# Fitting a minibinder to the surface of a cupin barrel

The target was a Cupin 2 conserved barrel domain-containing protein from Anaerolineales, possibly a single domain of it. Its binding site combined short stretches of strand with proline-rich loops.

Target sequence: MTQTTLYPAWQEVIQYSDAGPNPQKIIETDNFRAVIVGLNAGQKIPSHPAPASTYHFFAGTGSIIVNGERFAVQAGTTVVVPDGATRSIEAETKLAFLGAQAAQINQ

Starting minibinder, 89 residues: MDKKKVEEIKELIEELVEKDPDYSAQQSELEDFYVANVYKDGKPLMSLMLFGDGNLYVKINSKELHLKSKEKSSEEQIEILKKELKKAQ

Predicted structure:
């Protein structure tokens, strides 16, 4: 990866699916990845472990559950999740967010 | 992530979509997770997520399957997916 890529607005990237989550890849390198995710109301990202991550929510309301602890999220919320922690995301309303993370869990 | 498992799932979906124009799919693949959404006649049929820990989550015709790697091997997970997908066709 040797060039700058511009995504002017998350609304132009995000994709919602009535079938389920439809993450849109922003970048994936050996060291880093980021996605923009749209969830319709009631949809979920199931619980899973992942590398240290930052989630920033653009719109909507819902919850992120980290190692079993629930945090409310809304537009403007940023959540920092530790390396190896389990996380799940539940949409209360139509929910839009960026997820950015290291490429692998460090051991 | 088990790349052989991902390829087997992709082949199942590709075969379905290639065989019948009423089916369509959207896929998103990253190094540590894979997502597929399948439609029949423009309506949701299946949503599938595979994570790096080997857990496979499937929603198909409102039925939810949580196929955990601690309980079912990759081969067992694929066989269950094949059976459920065949029932849904």
């Amino acid at each position: 990866m040797t060039q700058t890529t511009l995504y002017p607005a998350w609304q132009e990237v995000i994709q919602y699916s009535d079938a389920g989550p439809n993450p849109q890849k922003i970048i994936e390198t050996d060291n880093f990845r980021a996605v923009i995710v749209g969830l319709n109301a009631g949809q979920k990202i199931p619980s899973h472990p992942a590398p240290a991550s930052t989630y920033h929510f653009f719109a909507g309301t819902g919850s992120i559950i980290v190692n079993g602890e629930r945090f409310a999220v809304q537009a403007g919320t940023t959540v920092v999740v530790p390396d190896g922690a389990t996380r799940s995301i539940e949409a209360e309303t139509k929910l839009a967010f960026l997820g950015a993370q290291a490429a692998q869990i460090n051991q | 992530m088990d790349k052989k498992k991902v390829e087997e799932i992709k082949e199942l979906i590709e075969e379905l979509v290639e065989k019948d124009p009423d089916y369509s799919a959207q896929q998103s693949e990253l190094e540590d997770f894979y997502v597929a959404n399948v439609y029949k006649d423009g309506k949701p049929l299946m949503s599938l997520m595979l994570f790096g820990d080997g857990n496979l989550y499937v929603k198909i015709n409102s039925k939810e399957l949580h196929l955990k790697s601690k309980e079912k091997s990759s081969e067992e997970q694929i066989e269950i997916l094949k059976k459920e997908l065949k029932k849904a066709q």

The binder laid a sheet across the target's Pro21, Pro23 and Pro46, with polar contacts reaching out to Ser17, Glu28 and Arg33. At each step, a script made replacements in the running best. Every structure and outcome here was a computed prediction, and none was measured in a lab.

## The sheet and the target's prolines

Step 1 made Gln26His and Pro44Val. The binder's Gln26 had hydrogen-bonded to target Asn22, while Pro44 rested against target Asp18 and Ala19. The pair was predicted to destabilize the complex greatly. No reliable pose emerged, so contacts could not explain why.

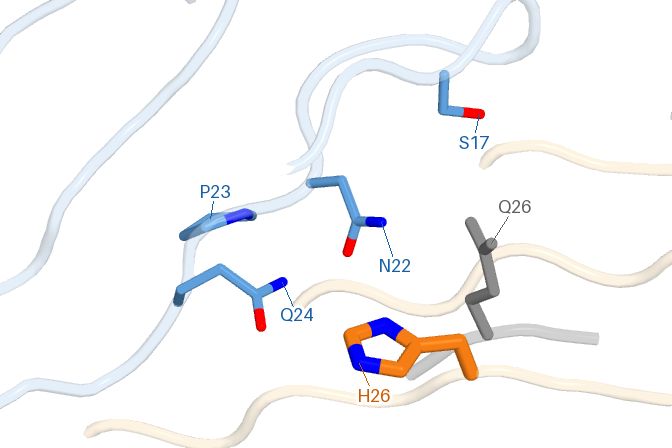
Gln26His near target Asn22 and Pro23, with the old side chain gray, the new one orange and target residues blue. These views use one predicted model apiece and draw its polar contacts as dashes; the text counts only contacts that most of the models share.

Step 2 combined Leu30Ile, Asp32Asn and Phe51Leu. Leu30 had touched target Lys25, Glu28, Arg33 and Val35, the loop residue Asp32 had formed a salt bridge with Arg33, and Phe51 had covered target Pro46 and His48. A large destabilization was predicted. Ile30 reached only the target's Arg33 and Val35, Asn32 made no lasting contact, and Leu51 kept both partners. Removing the charge opposite Arg33 probably contributed.

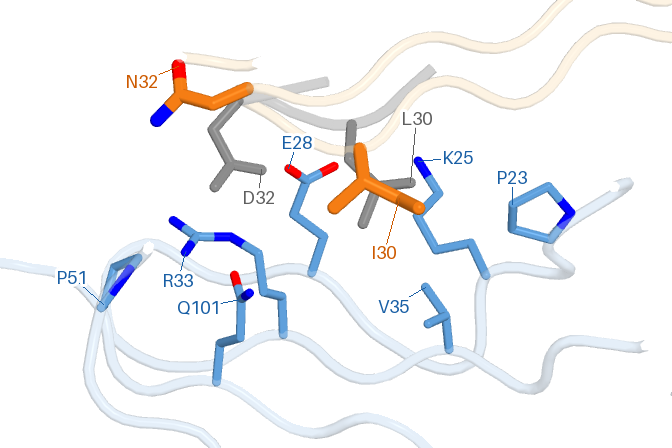
Leu30Ile and Asp32Asn beside target Lys25, Glu28, Arg33 and Val35.

In step 3, Ser28Ile replaced a first-strand serine bonded to the backbone of target Pro23, and Phe51Ser removed the third-strand ring lying on target Pro46 and His48. The modelled complex was far less stable. The binder shifted, with Ile28 on target Pro21 and Pro46 and Ser51 grazing target Arg33. The ring may have helped anchor the original pose.

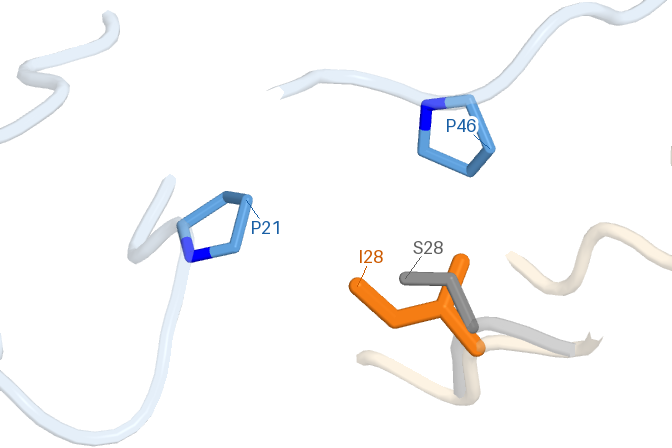
Ser28Ile with target Pro21 and Pro46, the old binder overlaid on the new pose.

Step 4 introduced Leu30Tyr and Val35Tyr. Leu30 had sat in the patch around target Lys25 and Arg33, and the binder's Val35 had met target Pro23. These replacements were predicted to destabilize the complex severely. There was no dependable pose to inspect, though two bulky rings might have crowded the sheet's face.

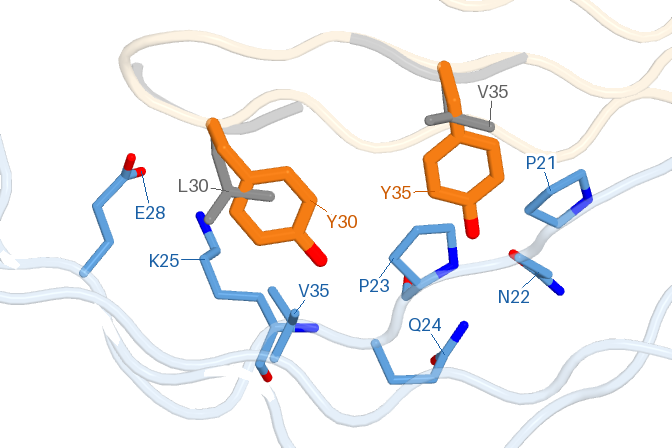
Leu30Tyr and Val35Tyr, placed on the earlier pose near target Pro23, Lys25 and Val35.

Step 5 brought Glu31Tyr, Tyr39Gln and Phe51Leu. Glu31 had made a backbone hydrogen bond to target Glu28, despite their like charges. Tyr39 had bonded to target Ser17 and leaned on Ala19, while Phe51 lay on target Pro46 and His48. Predicted stability fell sharply. Tyr31 kept the backbone bond and added target Arg33, Gln101 and Ala103, and Leu51 held its contacts, but Gln39 scarcely reached its partners and Gln26 lost its bond to target Asn22. The new packing apparently could not offset those losses.

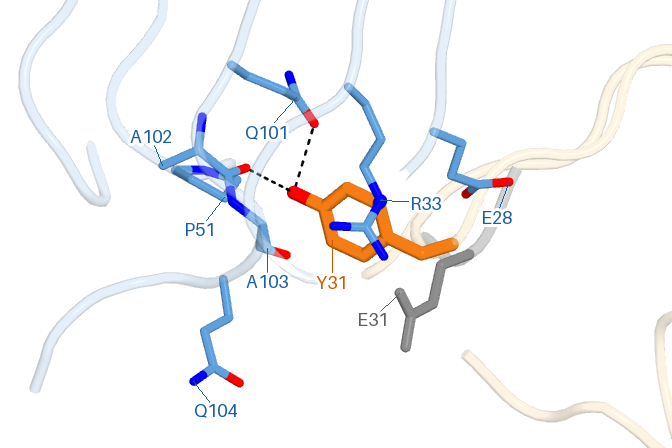
Glu31Tyr among target Glu28, Arg33, Gln101 and Ala103.

Step 6 altered the second strand with Phe33Trp and Asn37Ser. Phe33 had contacted target Pro23, while Asn37 had touched target Ala19 and bonded to the backbone of Pro21. The result was a strong predicted destabilization, without a trustworthy pose. Serine may have been too short for that bond, or tryptophan too large for its space.

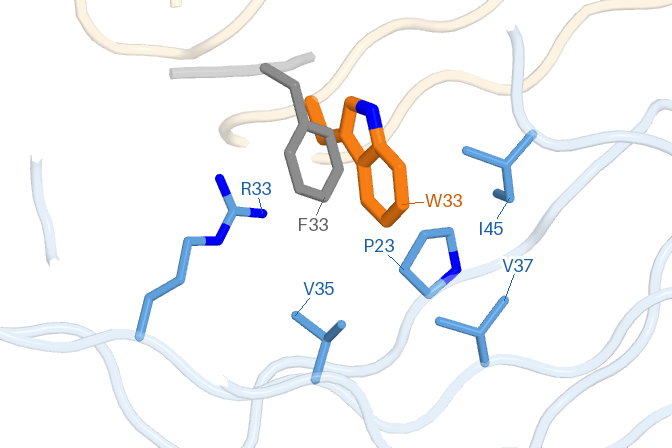
Phe33Trp with target Pro23, Val35, Val37 and Ile45.

Step 7 tried Glu29His, Asn37His and Met49Lys. Glu29 had only brushed target Lys25 and Glu28, Asn37 had held target Ala19 and Pro21, and Met49 had spanned target Pro21 and Pro46. The trio was predicted to destabilize the complex heavily, and the binder's placement became uncertain. Losing the asparagine's bond or putting a charge between the prolines could have been responsible.

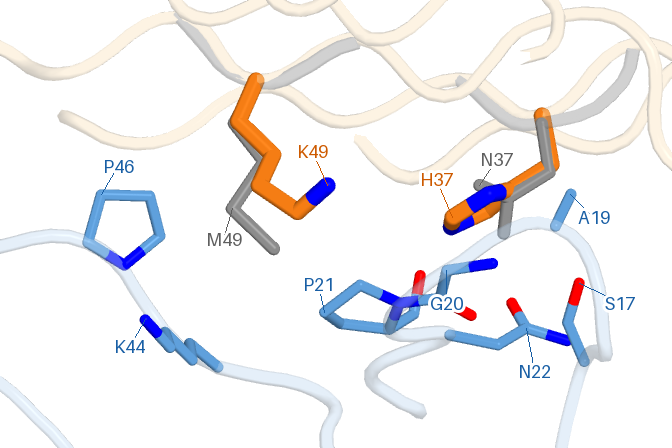
Asn37His and Met49Lys, placed on the earlier pose beside target Ala19, Pro21 and Pro46.

## The Asp18 loop and the Lys25 patch

Step 8 paired Glu29Tyr, at the fringe of target Lys25 and Glu28, with Pro44Lys, where proline had met target Asp18 and Ala19. The complex was predicted to be much less stable. No clear pose remained, so nothing suggested that the new lysine paired with Asp18.

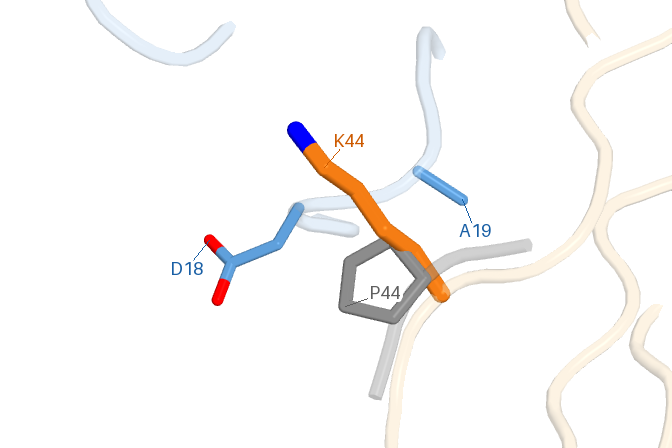
Pro44Lys next to target Asp18 and Ala19.

Step 9 made Leu30Phe and Pro44Gly. Leu30 had touched target Lys25, Glu28, Arg33 and Val35, and Pro44 had rested on target Asp18 and Ala19. Together they were predicted to stabilize the complex, and this design became the running best. Phe30 exchanged Arg33 for target Pro23, and Gly44 made a backbone hydrogen bond to Asp18. The binder also gained a backbone bond from Glu29 to target Lys25 and a salt bridge from Glu64 to target Lys44, while Met49 traded target Pro21 for Ile45. Glycine may have allowed a closer backbone approach than proline, valine or lysine, although neither replacement was tested alone.

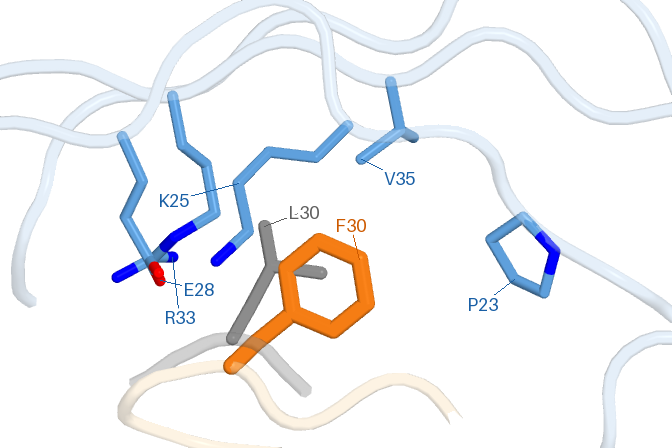
Leu30Phe among target Pro23, Lys25, Glu28, Arg33 and Val35.

Step 10 added Asn37Glu and Met46Leu to that design. Asn37 had contacted target Ala19 and the Pro21 backbone, whereas Met46 had hardly reached Ala19. A steep loss of stability was predicted. The binder adopted another pose, with Glu37 forming a salt bridge to target Lys44 and Leu46 making no consistent contact. The charge pair seemed a poor substitute for asparagine's hold on the loop.

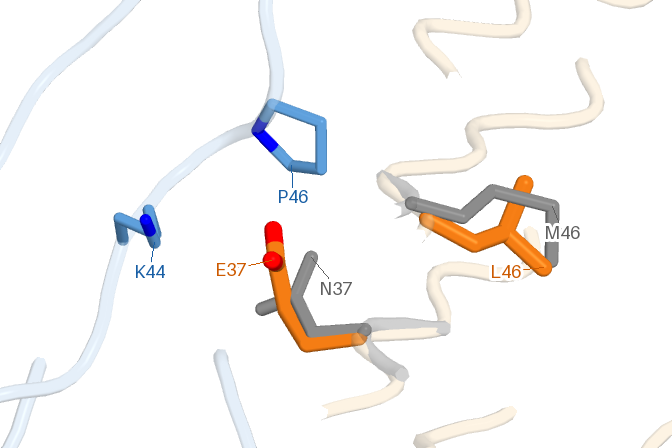
Asn37Glu and Met46Leu with target Lys44 and Pro46, the old binder overlaid on the new pose.

## The stretch from Lys44 to Pro49

Step 11 combined Tyr39His, Asp53Ala and Tyr57Met. Tyr39 had engaged target Ser17 and Ala19, Asp53 had touched target Pro49 from a loop, and Tyr57 had lain on target Pro46. They were predicted to destabilize the complex greatly. His39 bonded to target Ser17 and Asp18, and Met57 kept Pro46, but Ala53 lost contact. Glu29 and Phe30 also let go of target Lys25, suggesting that the disturbance spread across the sheet.

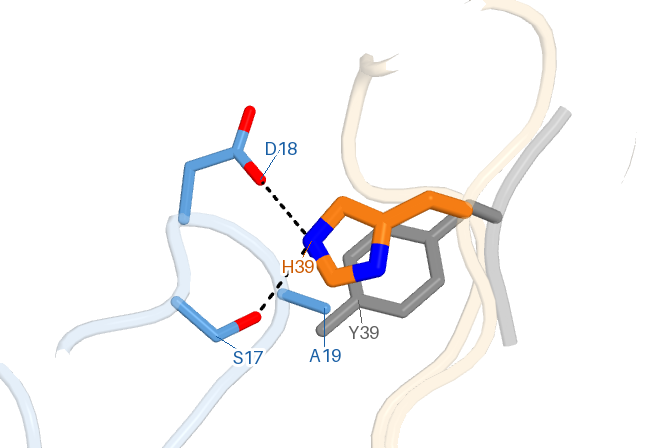
Tyr39His beside target Ser17, Asp18 and Ala19.

Step 12 made Asp32Lys, Asp53Val and Tyr57Phe, at positions that had supplied the salt bridge to target Arg33 and the packing against target Pro49 and Pro46, respectively. Computed stability dropped far below the running best. Lys32 lay against Arg33, Val53 only skimmed Pro49, and Phe57 stayed on Pro46. As with Asn32, losing the salt bridge was a likely cost, now compounded by neighboring positive charges.

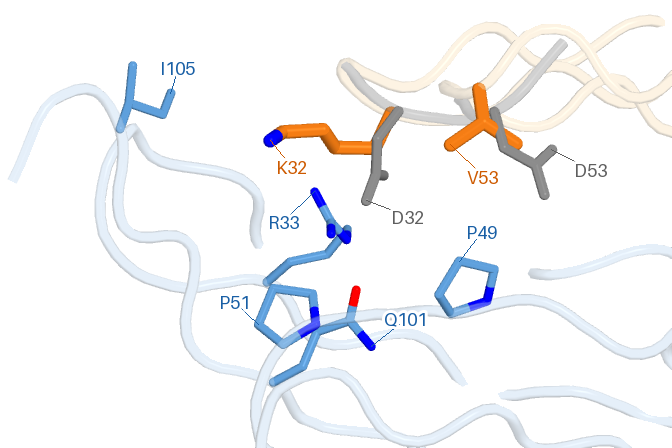
Asp32Lys and Asp53Val near target Arg33, Pro49 and Pro51.

Step 13 tested Phe51Tyr and Glu64Trp. Phe51 had covered target Pro46 and His48, and Glu64, on the fifth strand, had paired with target Lys44. The pair was predicted to destabilize the complex. In a changed pose, Tyr51 met target Arg33 and bonded to Gln101, while Trp64 settled against target Pro49, Ala50, Asp83 and Gly84. These contacts apparently did not repay the loss of the old arrangement.

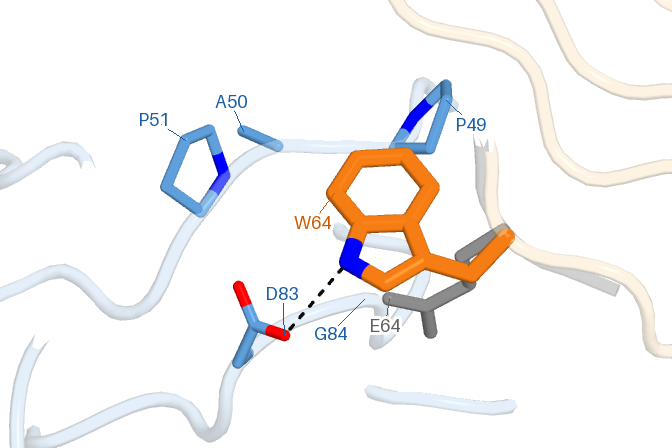
Glu64Trp with target Pro49, Asp83 and Gly84, the old binder overlaid on the new pose.

Step 14 replaced the same ring and salt bridge using Phe51Gln and Glu64Gln. Here too, the prediction was a less stable complex. The binder moved, bringing Gln51 to target Arg33 and Gln64 to the backbone of target Gly84. Phe51, Glu64 or both probably helped set the binder's position.

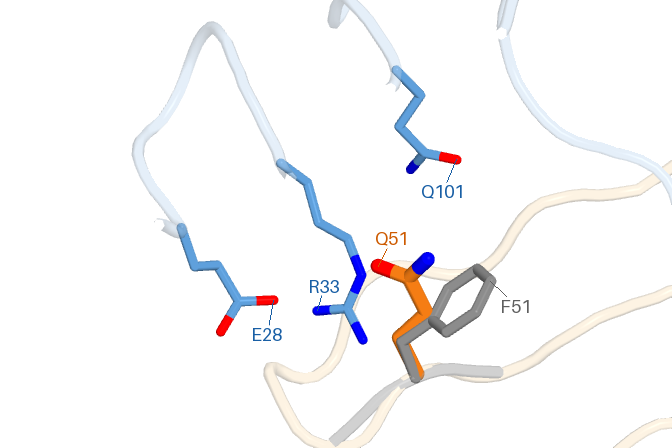
Phe51Gln with target Glu28, Arg33 and Gln101, the old binder overlaid on the new pose.

## The first strand and target Pro23

Step 15 introduced Ser28Phe and His66Glu. Ser28 had bonded to the backbone of target Pro23, and His66 had no persistent target contact. The replacements were predicted to stabilize the complex, and both were carried forward. Phe28 packed against Pro23, Met49 regained target Pro21, and Glu66 remained out of contact. Aromatic rings sit well against proline, which may explain why this design fared better than the one containing Ile28. That design had also lost Phe51, however, and an indirect effect of Glu66 remained possible.

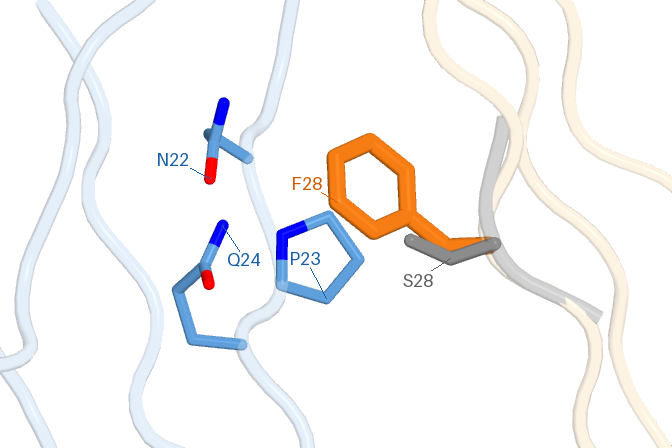
Ser28Phe beside target Asn22, Pro23 and Gln24.

Step 16 made Phe30Leu, Glu31Pro and Met49Gln. Phe30 had touched target Pro23, Lys25, Glu28, Arg33 and Val35, Glu31 had made its backbone bond to target Glu28, and Met49 had contacted target Pro21, Ile45 and Pro46. Predicted stability rose, making this the running best. Leu30 touched only Glu28 and Arg33, but Phe28 now reached Lys25, and Gln26 bonded to target Asn22. Pro31 made little contact, while Gln49 kept both prolines and bonded to the backbone of target Lys44. That bond and the removal of a negative charge near Glu28 were plausible, inseparable contributors.

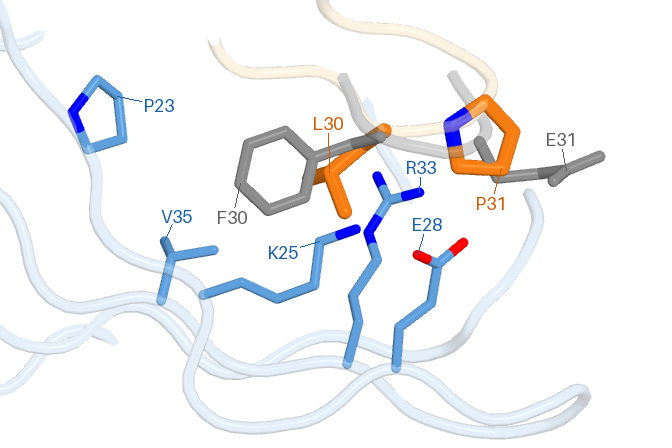
Phe30Leu and Glu31Pro near target Lys25, Glu28 and Arg33.

## The whole interface

The best design came from step 16 and was predicted to form a far more stable complex than the starting binder. It carried Ser28Phe, Glu31Pro, Pro44Gly, Met49Gln and His66Glu, with position 30 restored to leucine.

Final sequence: MDKKKVEEIKELIEELVEKDPDYSAQQFELPDFYVANVYKDGKGLMSLQLFGDGNLYVKINSKELELKSKEKSSEEQIEILKKELKKAQ

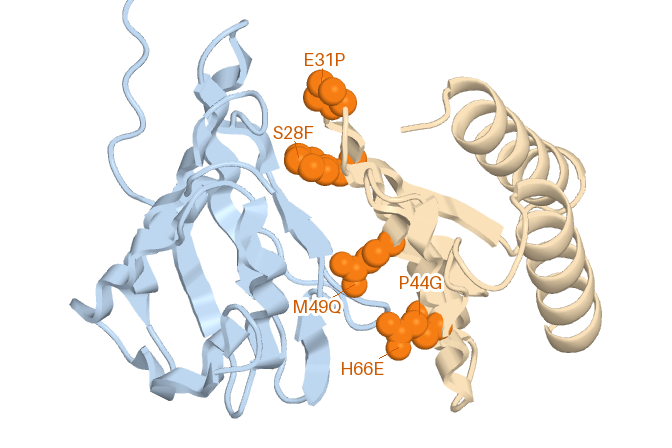
The final complex, with the target pale blue, the binder pale orange and side chains that differ from the start as orange spheres.

Because replacements always came in groups, the preferences of single positions remained inferences. The predictions favored aromatic rings over the target's prolines: Phe28 on Pro23, and Phe51 and Tyr57 on Pro46. Around these, they favored neutral hydrogen-bonding side chains at binder Gln26, Asn37, Tyr39 and Gln49, glycine at 44, and leucine or phenylalanine at 30. Acidic residues at binder positions 32 and 64 suited the target's Arg33 and Lys44.

The predictions disfavored designs that removed those acids, replaced Asn37, Tyr39 or Phe51, or put valine or lysine at binder position 44. Every design that shifted the binder to a different pose was predicted to be less stable, whatever new contacts it gained.